# Side-chain swaps in a minibinder against a Flavobacterium lipocalin-like protein

The starting design was an 89-residue, three-helix minibinder, modelled against the strands and loops of a lipocalin-like domain-containing protein from Flavobacterium sp.

Target: MKNLFYIFFSFLLFSCSGDDANSSVDPIHNPSFSVDFLLNRWSFDKVTLNGTSFGYQNQPNCLKDGFAFLNNPGQVRQYEEQIFTNEDCSANNLNLEWKINEDTISFFFGNQLVLDYKVISLTQDKFVYSYYADINNDNIKDNVTVEAVPYY

Starting binder: MSEEEEEEEIEEEDMAQYLFATALSYARAFIAEIENGDYSDEEIQAKLLRALLFIARRRRLARDNEEVANAISEFFNEALEAAKKKLSK

Predicted complex (target, then binder):
Amino acid sequence: MKNLFYIFFSFLLFSCSGDDANSSVDPIHNPSFSVDFLLNRWSFDKVTLNGTSFGYQNQPNCLKDGFAFLNNPGQVRQYEEQIFTNEDCSANNLNLEWKINEDTISFFFGNQLVLDYKVISLTQDKFVYSYYADINNDNIKDNVTVEAVPYY
Amino acid sequence: MSEEEEEEEIEEEDMAQYLFATALSYARAFIAEIENGDYSDEEIQAKLLRALLFIARRRRLARDNEEVANAISEFFNEALEAAKKKLSK
Repeated sequence: MKNLFYIFFSFLLFSCSGDDANSSVDPIHNPSFSVDFLLNRWSFDKVTLNGTSFGYQNQPNCLKDGFAFLNNPGQVRQYEEQIFTNEDCSANNLNLEWKINEDTISFFFGNQLVLDYKVISLTQDKFVYSYYADINNDNIKDNVTVEAVPYY
Repeated sequence: MSEEEEEEEIEEEDMAQYLFATALSYARAFIAEIENGDYSDEEIQAKLLRALLFIARRRRLARDNEEVANAISEFFNEALEAAKKKLSK
């Protein structure tokens, strides 16, 4: 069975109330990177903020912070992120739906677009992406580049 | 009635509350850590960067809820001020 049979057949089969034509919605559209490599569990390695790089620091004595991309049959495409805080290793979770268009991963909560990643590089051993965020609350978005490695 | 519309409506209020609570948790955890710890300036900068990344993500995700986004911005400012205090000595 091909692992590329996504729910998009279901989306393509939601027709308008008219004839069968023809709505074409592809949640994984013309990716510029290997989706198979993306479908992994990742941890954070390095963050670059406006050209300055820092090694990512996990919470001491806790499991590593990380995220995963999933594309399980019969489910929407899930992004799952888990971050640990405090000495008791309190978990902070974030779950979103993802879609791909070319070099961009778009994240949705419900049907609302909430975040985009631009994929810079993706191999089996490294995932490099960037996004914009206002880090200092001056209404100017900064470029954030993250280098992630497989979660070991 | 559209099931898709119902799903969107239900998730929006839960999402806003979740974003607020987790951003507050991050800010409080960071501030407590740097105020009670004995970290070098480099360590404080690395910890601040981690905190801002995840607080900023919550703010960005909340951007269509101005009240929540503004509250998260207050947590941002508290974290920045706590770090500036430690770094300026």

Helix 2 formed the centre of the interface. Its Arg50 and Arg57 made salt bridges with target Asp65 and Glu81, respectively, while its hydrophobic side chains lay against the strands. Helix 1 reached target Thr85, Asn93 and Phe109, and helix 3 met the target loop carrying Ile135 and Asn137.

All structures and binding changes described here were computed predictions, not experimental observations.

## Variant 1: p.Gln17Met/p.Thr22Glu/p.Tyr26Asn/p.Phe54Ile

Binder Tyr26 and Phe54 had rested on target Thr85 and Ile83, respectively. Binder Thr22 had grazed target Asn92, and binder Gln17 had no regular partner. With these swaps, the complex was predicted to form far less readily. No reliable pose emerged. Removing two aromatic rings may have cost packing, but no swap was tested alone.

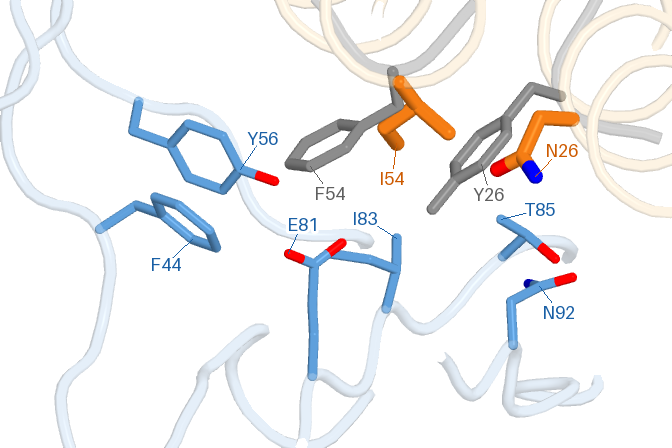
The p.Phe54Ile and p.Tyr26Asn swaps, with old side chains gray, new ones orange and target residues, including Ile83 and Thr85, blue. These views use one predicted model apiece and draw its polar contacts as dashes; only those that persist from model to model count as bonds in the text.

## Variant 2: p.Tyr18Gly/p.Leu53Val

Binder Tyr18 had hydrogen-bonded to the backbone of target Asn93, and binder Leu53 had leaned on target Val47. The pair amounted to a large predicted downgrade to binding. The binder could not be placed with confidence. Both swaps shortened interface side chains, and glycine may also have destabilized helix 1.

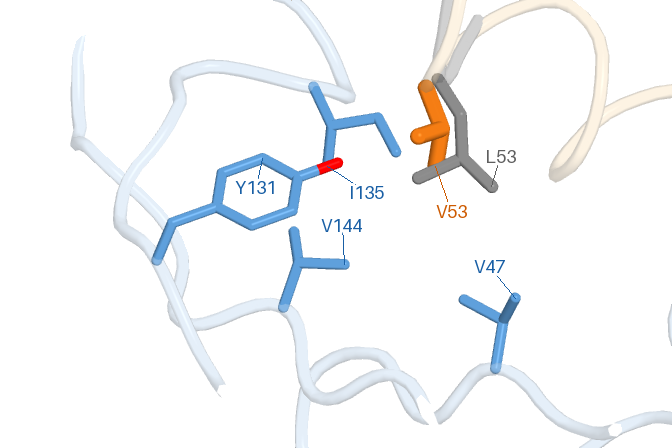
The p.Leu53Val swap near target Val47, Ile135 and Val144.

## Variant 3: p.Arg60Phe

Binder Arg60 had sat near target Lys141, another positive charge. By prediction, the swap probably left the binder binding less tightly. Its placement was uncertain, so contacts offered no explanation. Arginine apparently supplied something that outweighed any charge repulsion.

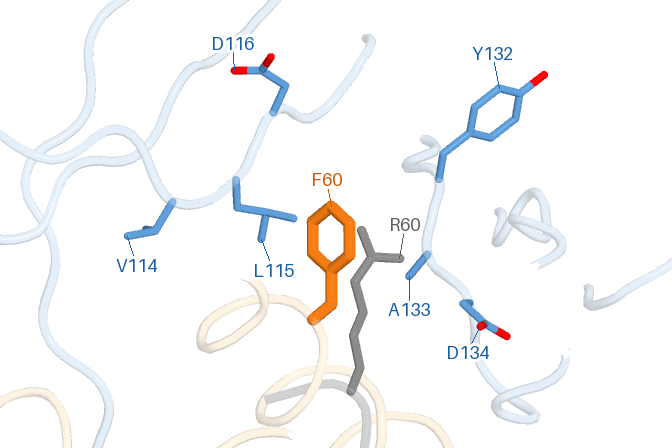
The p.Arg60Phe swap near target Val114, Leu115 and Tyr132.

## Variant 4: p.Glu12Asp/p.Ser25Ala

Neither Glu12 nor Ser25 of the binder had touched the target consistently. With both swapped, the model suggested that the binder might well bind far less avidly. There was no dependable pose, and the old contacts did not explain the loss. Aspartate's poor helix propensity was one possible cause.

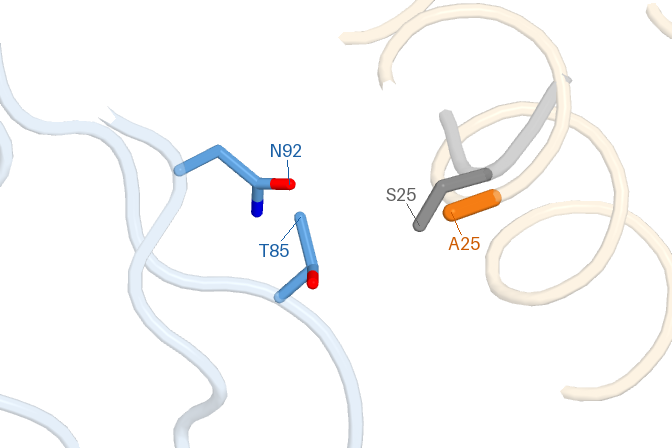
The p.Ser25Ala swap near target Thr85 and Asn92.

## Variant 5: p.Thr22Gln

Binder Thr22, on helix 1, had only brushed target Asn92. Swapped into the running best, still the starting design, glutamine boosted predicted binding and was carried forward. It hydrogen-bonded to the backbone of target Asn93, and binder Arg50 gained packing against target Asn58. The longer side chain probably brought its amide to a strand backbone that threonine could not reach.

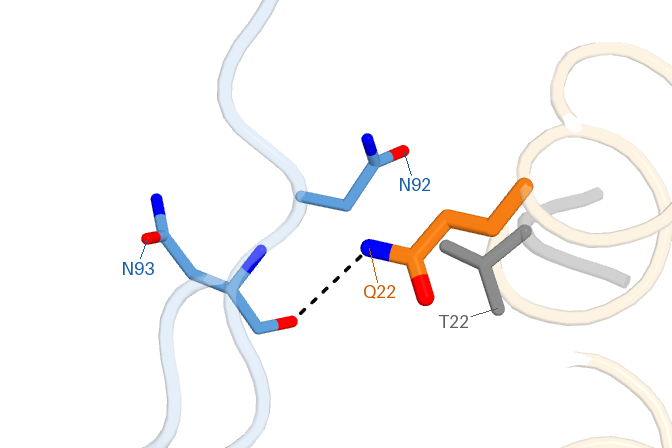
The p.Thr22Gln swap beside target Asn92 and Asn93.

## Variant 6: p.Glu12Leu/p.Ala29Gly

Binder Glu12 had lacked a steady partner, and binder Ala29 had skimmed target Thr85 and Asn86. The swaps left the computed hold on the target tighter, and both were kept. Binder Leu12 settled against target Phe109. Binder Gly29 merely grazed target Asn86, but nearby binder Ser25 gained hydrogen bonds to that residue. Either the hydrophobic contact or a closer approach to the loop could have helped.

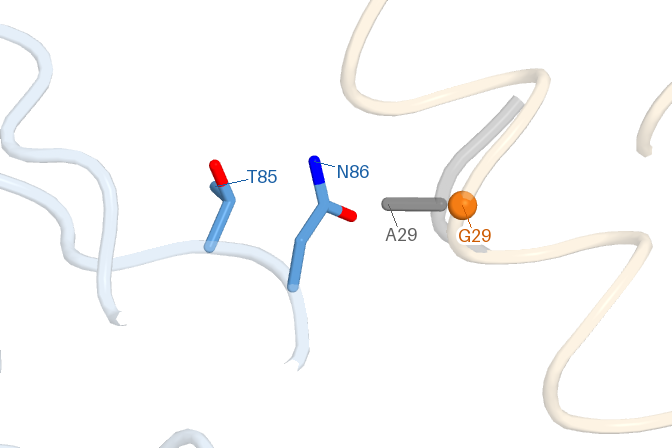
The p.Ala29Gly swap beside target Thr85 and Asn86.

## Variant 7: p.Glu8Thr/p.Arg50Tyr

Binder Glu8 had no lasting contact. Binder Arg50 had paired with target Asp65 and hydrogen-bonded to target Tyr56 and the backbones of Gln57 and Phe84. After the swaps, the complex was expected to form far less readily. No trustworthy pose remained. The likeliest cause was that tyrosine could replace neither arginine's charge nor its several hydrogen-bond donors.

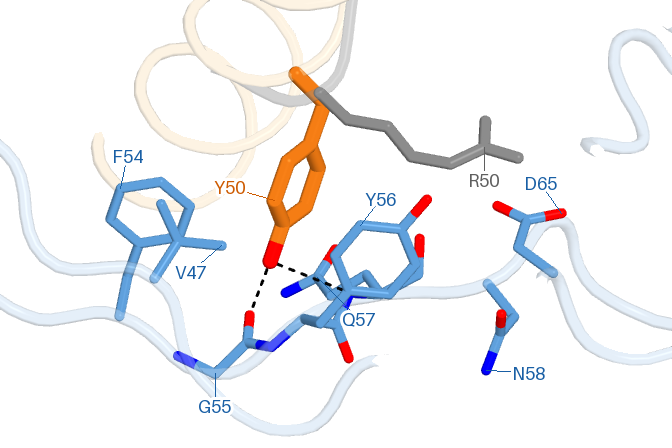
The p.Arg50Tyr swap among target Tyr56, Gln57 and Asp65.

## Variant 8: p.Met15Phe/p.Ala46Leu

Binder Met15 had lain against target Phe109, and binder Ala46 against target Gln57. The pair was roughly neutral for modelled binding and was not kept. Binder Phe15 additionally reached target Leu94, and binder Leu46 reached target Phe54. However, helix 2 lost contacts with target Val47, Leu94 and Val144, which may have offset the gains.

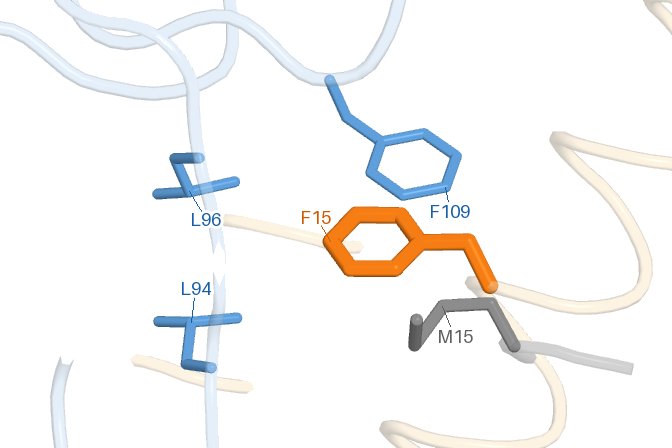
The p.Met15Phe swap near target Leu94, Leu96 and Phe109.

## Variant 9: p.Gln22Leu/p.Arg57Ile/p.Arg63Glu/p.Ser73Arg

Binder Arg57 had bonded to target Tyr79, Glu81 and Tyr117. Binder Gln22 and Arg63 had hydrogen-bonded to the target backbone, and binder Ser73 had grazed target Asn137. In the model, these swaps probably left the binder binding far less tightly.

Binder Ile57 only packed against target Tyr131, and binder Glu63 scarcely reached target Lys141. Binder Leu22 and Arg73 contacted target Asn92 and Asn137, respectively. Dismantling the polar network around target Glu81 was a plausible cause, though not an isolated one.

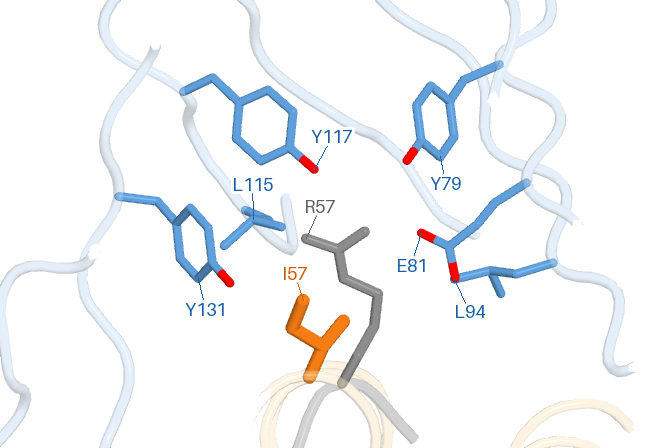
The p.Arg57Ile swap among target Tyr79, Glu81, Tyr117 and Tyr131.

## Variant 10: p.Leu53Phe/p.Arg60Gly

Binder Leu53 had touched target Val47, Ile135 and Val144. In the running best, binder Arg60 had lain along target Val114 and Leu115, hydrogen-bonding to the former's backbone. With both swaps, the prediction was that the binder might well bind much less avidly. Binder Phe53 met target Phe44, Val144 and Val146, while binder Gly60 held nothing. Given variant 3, losing arginine seemed the likelier problem.

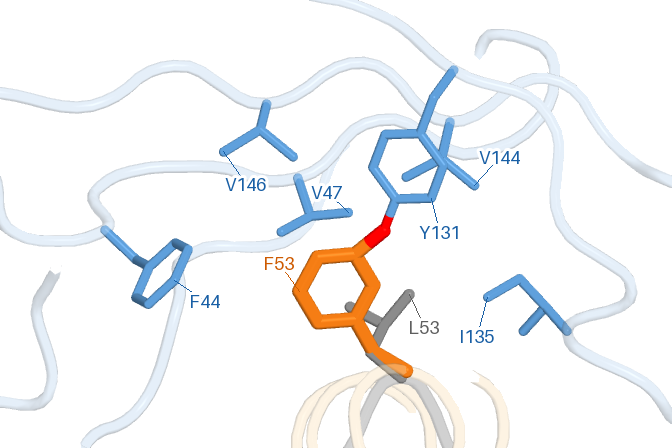
The p.Leu53Phe swap among target Phe44, Val144 and Val146.

## Variant 11: p.Met15Phe/p.Gly37His

Binder Met15 had rested on target Phe109, while Gly37, in a binder loop, had no stable contact. Introduced into the running best, the pair boosted computed binding and was retained. Binder Phe15 spanned target Leu94 and Phe109, and binder His37 packed against and hydrogen-bonded to target Glu87. Since p.Met15Phe had also appeared in a neutral pair, the new loop contact may have mattered more, although neither swap was tested alone.

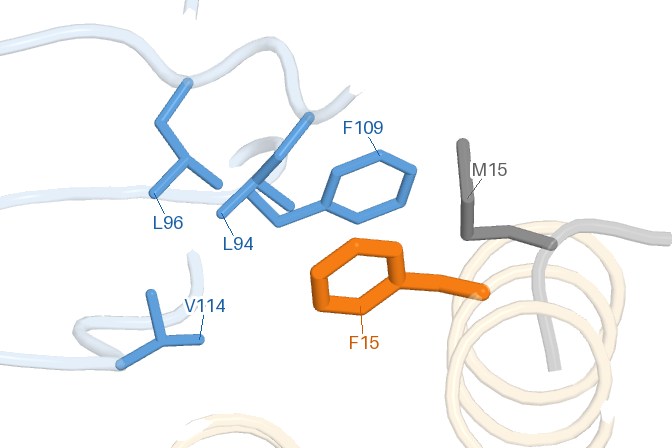
The p.Met15Phe swap beside target Leu94, Phe109 and Val114.

## Variant 12: p.Glu8Gln/p.Ala46Leu

Binder Glu8 and Ala46 had made glancing contact with target Asn111 and Gln57, respectively. The swaps left the predicted hold about as it was and were dropped. Binder Gln8 only skimmed target residues Phe109 to Gln112. Binder Leu46 again met target Phe54 and Gln57, suggesting that this extra packing was worth little.

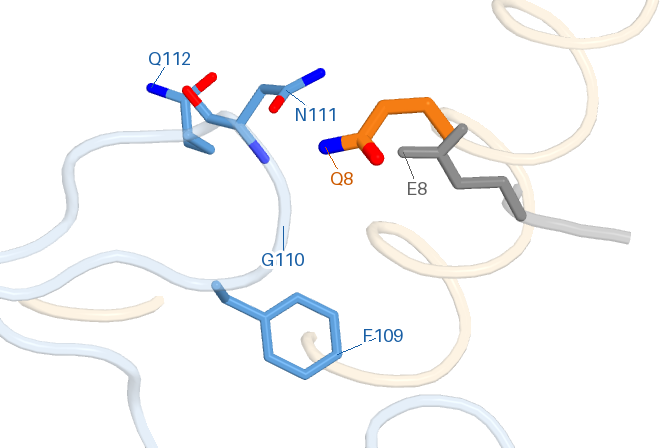
The p.Glu8Gln swap near target Phe109, Gly110, Asn111 and Gln112.

## Variant 13: p.Tyr39Ala/p.Lys47Arg

Binder Tyr39 had brushed target Glu87, and binder Lys47 had brushed target Pro60. With these swaps, the complex was predicted to form less readily. Binder Ala39 lost contact, Arg47 stayed marginal, and Ser25 lost its backbone hydrogen bond to target Asn86. The tyrosine may have braced the binder's loop, but the direct contacts explained little.

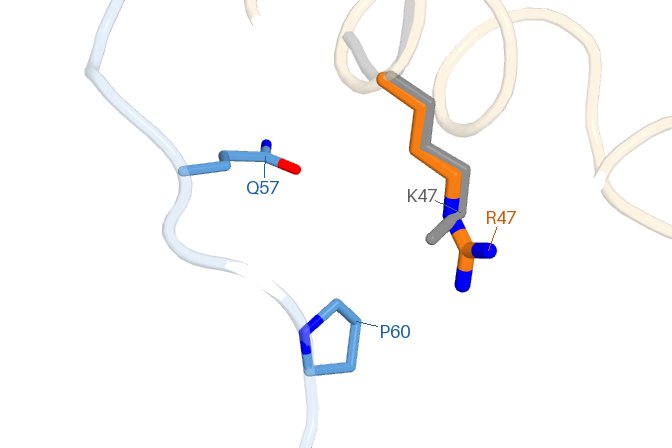
The p.Lys47Arg swap near target Gln57 and Pro60.

## Variant 14: p.Ala56Gln/p.Leu80Glu

Binder Ala56 had sat against target Ile135, and binder Leu80 had no consistent partner. This counted as a roughly neutral change in predicted binding, so the running best stood. Binder Gln56 covered target Asp134 and Ile135, and binder Glu80 grazed target Asn136. Binder Arg59 lost its salt bridge to target Asp134, perhaps cancelling any gain.

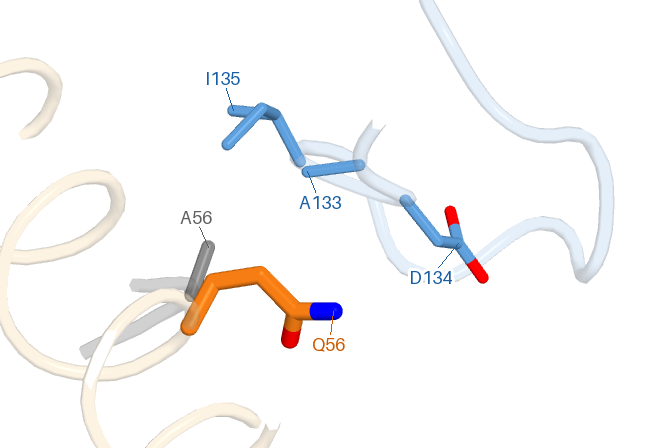
The p.Ala56Gln swap beside target Ala133, Asp134 and Ile135.

## Variant 15: p.Glu11Tyr/p.Ser73Gln

Binder Glu11 and Ser73 had lightly touched target Phe109 and Asn137, respectively. As modelled, the swaps probably left the binder binding about as tightly, and neither was kept. Tyrosine packed against the target phenylalanine, and glutamine hydrogen-bonded to the target asparagine. The salt bridge from binder Arg59 disappeared again, possibly balancing these additions.

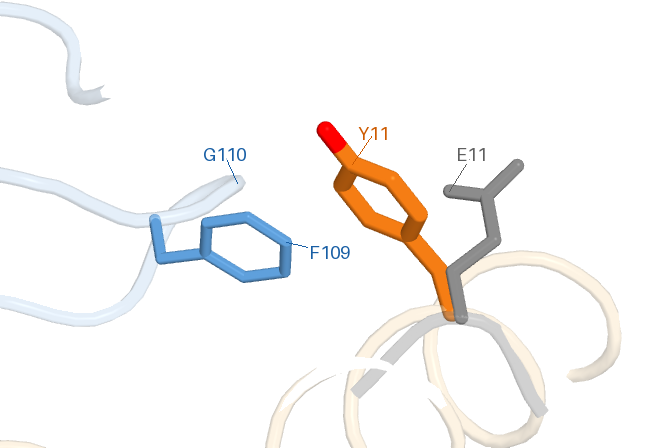
The p.Glu11Tyr swap near target Phe109 and Gly110, with the old binder laid onto the new pose.

## Variant 16: p.Arg63Tyr/p.Phe76Tyr

Binder Arg63 had hydrogen-bonded to the backbone of target Val114, and binder Phe76 had covered target Ile135 and Asn137. With two tyrosines, the model indicated that the binder might well bind much as before, and the running best stood. Binder Tyr76 added a hydrogen bond to the backbone of target Ile135, while binder Tyr63 only grazed target Lys141. One backbone bond seemed to have been traded for another.

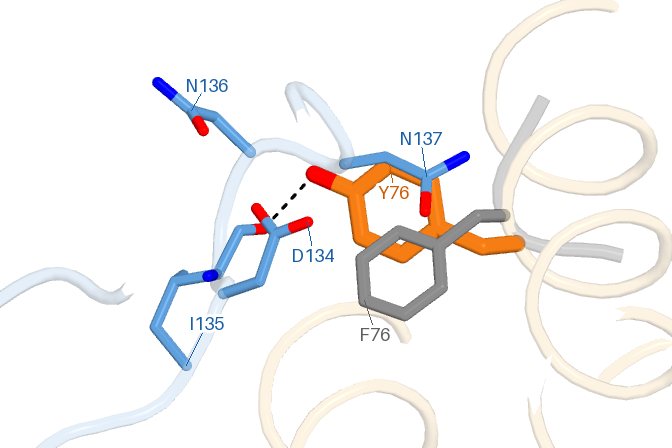
The p.Phe76Tyr swap beside target Ile135, Asn136 and Asn137.

## Variant 17: p.Glu8Met/p.Ala46Val/p.Leu53Phe/p.Phe76Ile

Binder Glu8 and Ala46 had skimmed target Asn111 and Gln57, respectively. Binder Leu53 had rested on target Val47, and binder Phe76 on target Ile135 and Asn137. Swapped into the running best, the set boosted predicted binding, and all four were carried forward.

Binder Phe53 nestled among target Phe44, Val47, Leu49, Tyr56, Val144 and Val146. Binder Met8, Val46 and Ile76 met target Gly110, Gln57 and Asn137, respectively. Fuller packing of the hydrophobic pocket was a plausible contributor, this time with binder Arg60 intact, but the credit belonged to the whole set.

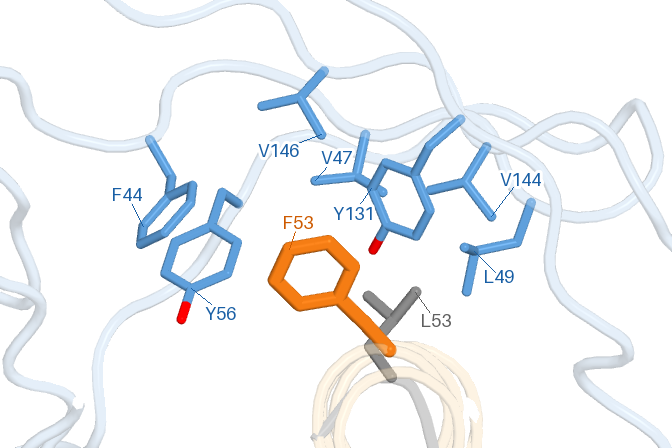
The p.Leu53Phe swap among target Phe44, Val47, Leu49, Tyr56, Val144 and Val146.

## Variant 18: p.Tyr26His

Binder Tyr26 had leaned on target Thr85. The swap left the computed hold looser than that of the running best and was discarded. Histidine kept that contact, but binder Ser25 lost its backbone bond to target Asn86, and binder Arg50 lost packing against target Asn58 and Gln59. The larger tyrosine ring may have helped seat these neighbouring contacts.

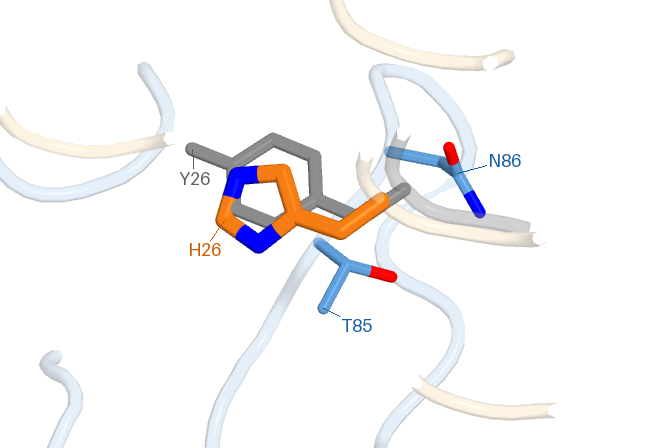
The p.Tyr26His swap beside target Thr85 and Asn86.

## The final design and what the target wanted

Variant 17 was the overall best, with a confidently modelled interface and far better predicted binding than the start. It carried p.Glu8Met/p.Glu12Leu/p.Met15Phe/p.Thr22Gln/p.Ala29Gly/p.Gly37His/p.Ala46Val/p.Leu53Phe/p.Phe76Ile.

Final binder: MSEEEEEMEIELEDFAQYLFAQALSYARGFIAEIENHDYSDEEIQVKLLRALFFIARRRRLARDNEEVANAISEFINEALEAAKKKLSK

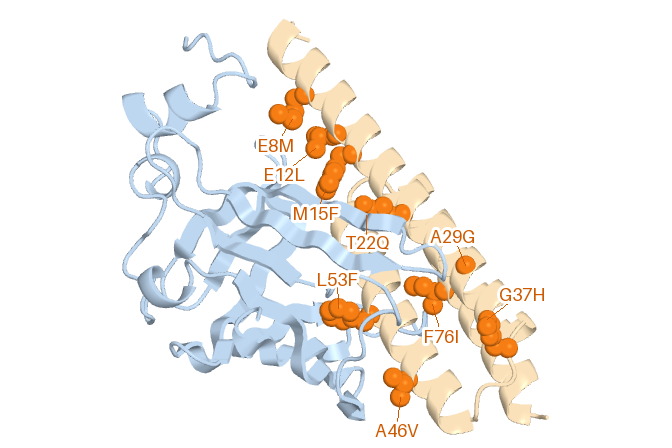
The whole final complex, with the target pale blue, the binder pale orange and side chains that differ from the start as orange spheres.

On helix 2, the predictions favored a hydrophobic centre flanked by arginines. Binder Phe53 filled the pocket around target Phe44 and Val144. Binder Arg50 and Arg57 combined hydrogen bonds with salt bridges to target Asp65 and Glu81, while binder Arg60 reached the target backbone at Val114 and Tyr132.

On helix 1, they favored glutamine at position 22, long enough to reach the backbone of target Asn93, and keeping the tyrosines at 18 and 26. As parts of combined swaps, they also favored hydrophobic side chains at binder positions 8, 12 and 15 near target Phe109, glycine at 29 beside target Asn86, and histidine at loop position 37 against target Glu87.

The predictions argued against replacing binder Arg50, Arg57 or Arg60, or shrinking binder Tyr18, Tyr26 or Tyr39: every variant that did so fared worse, though usually alongside other swaps. Extra contacts from binder positions 11, 56 and 73 brought no predicted gain when an existing salt bridge was lost with them.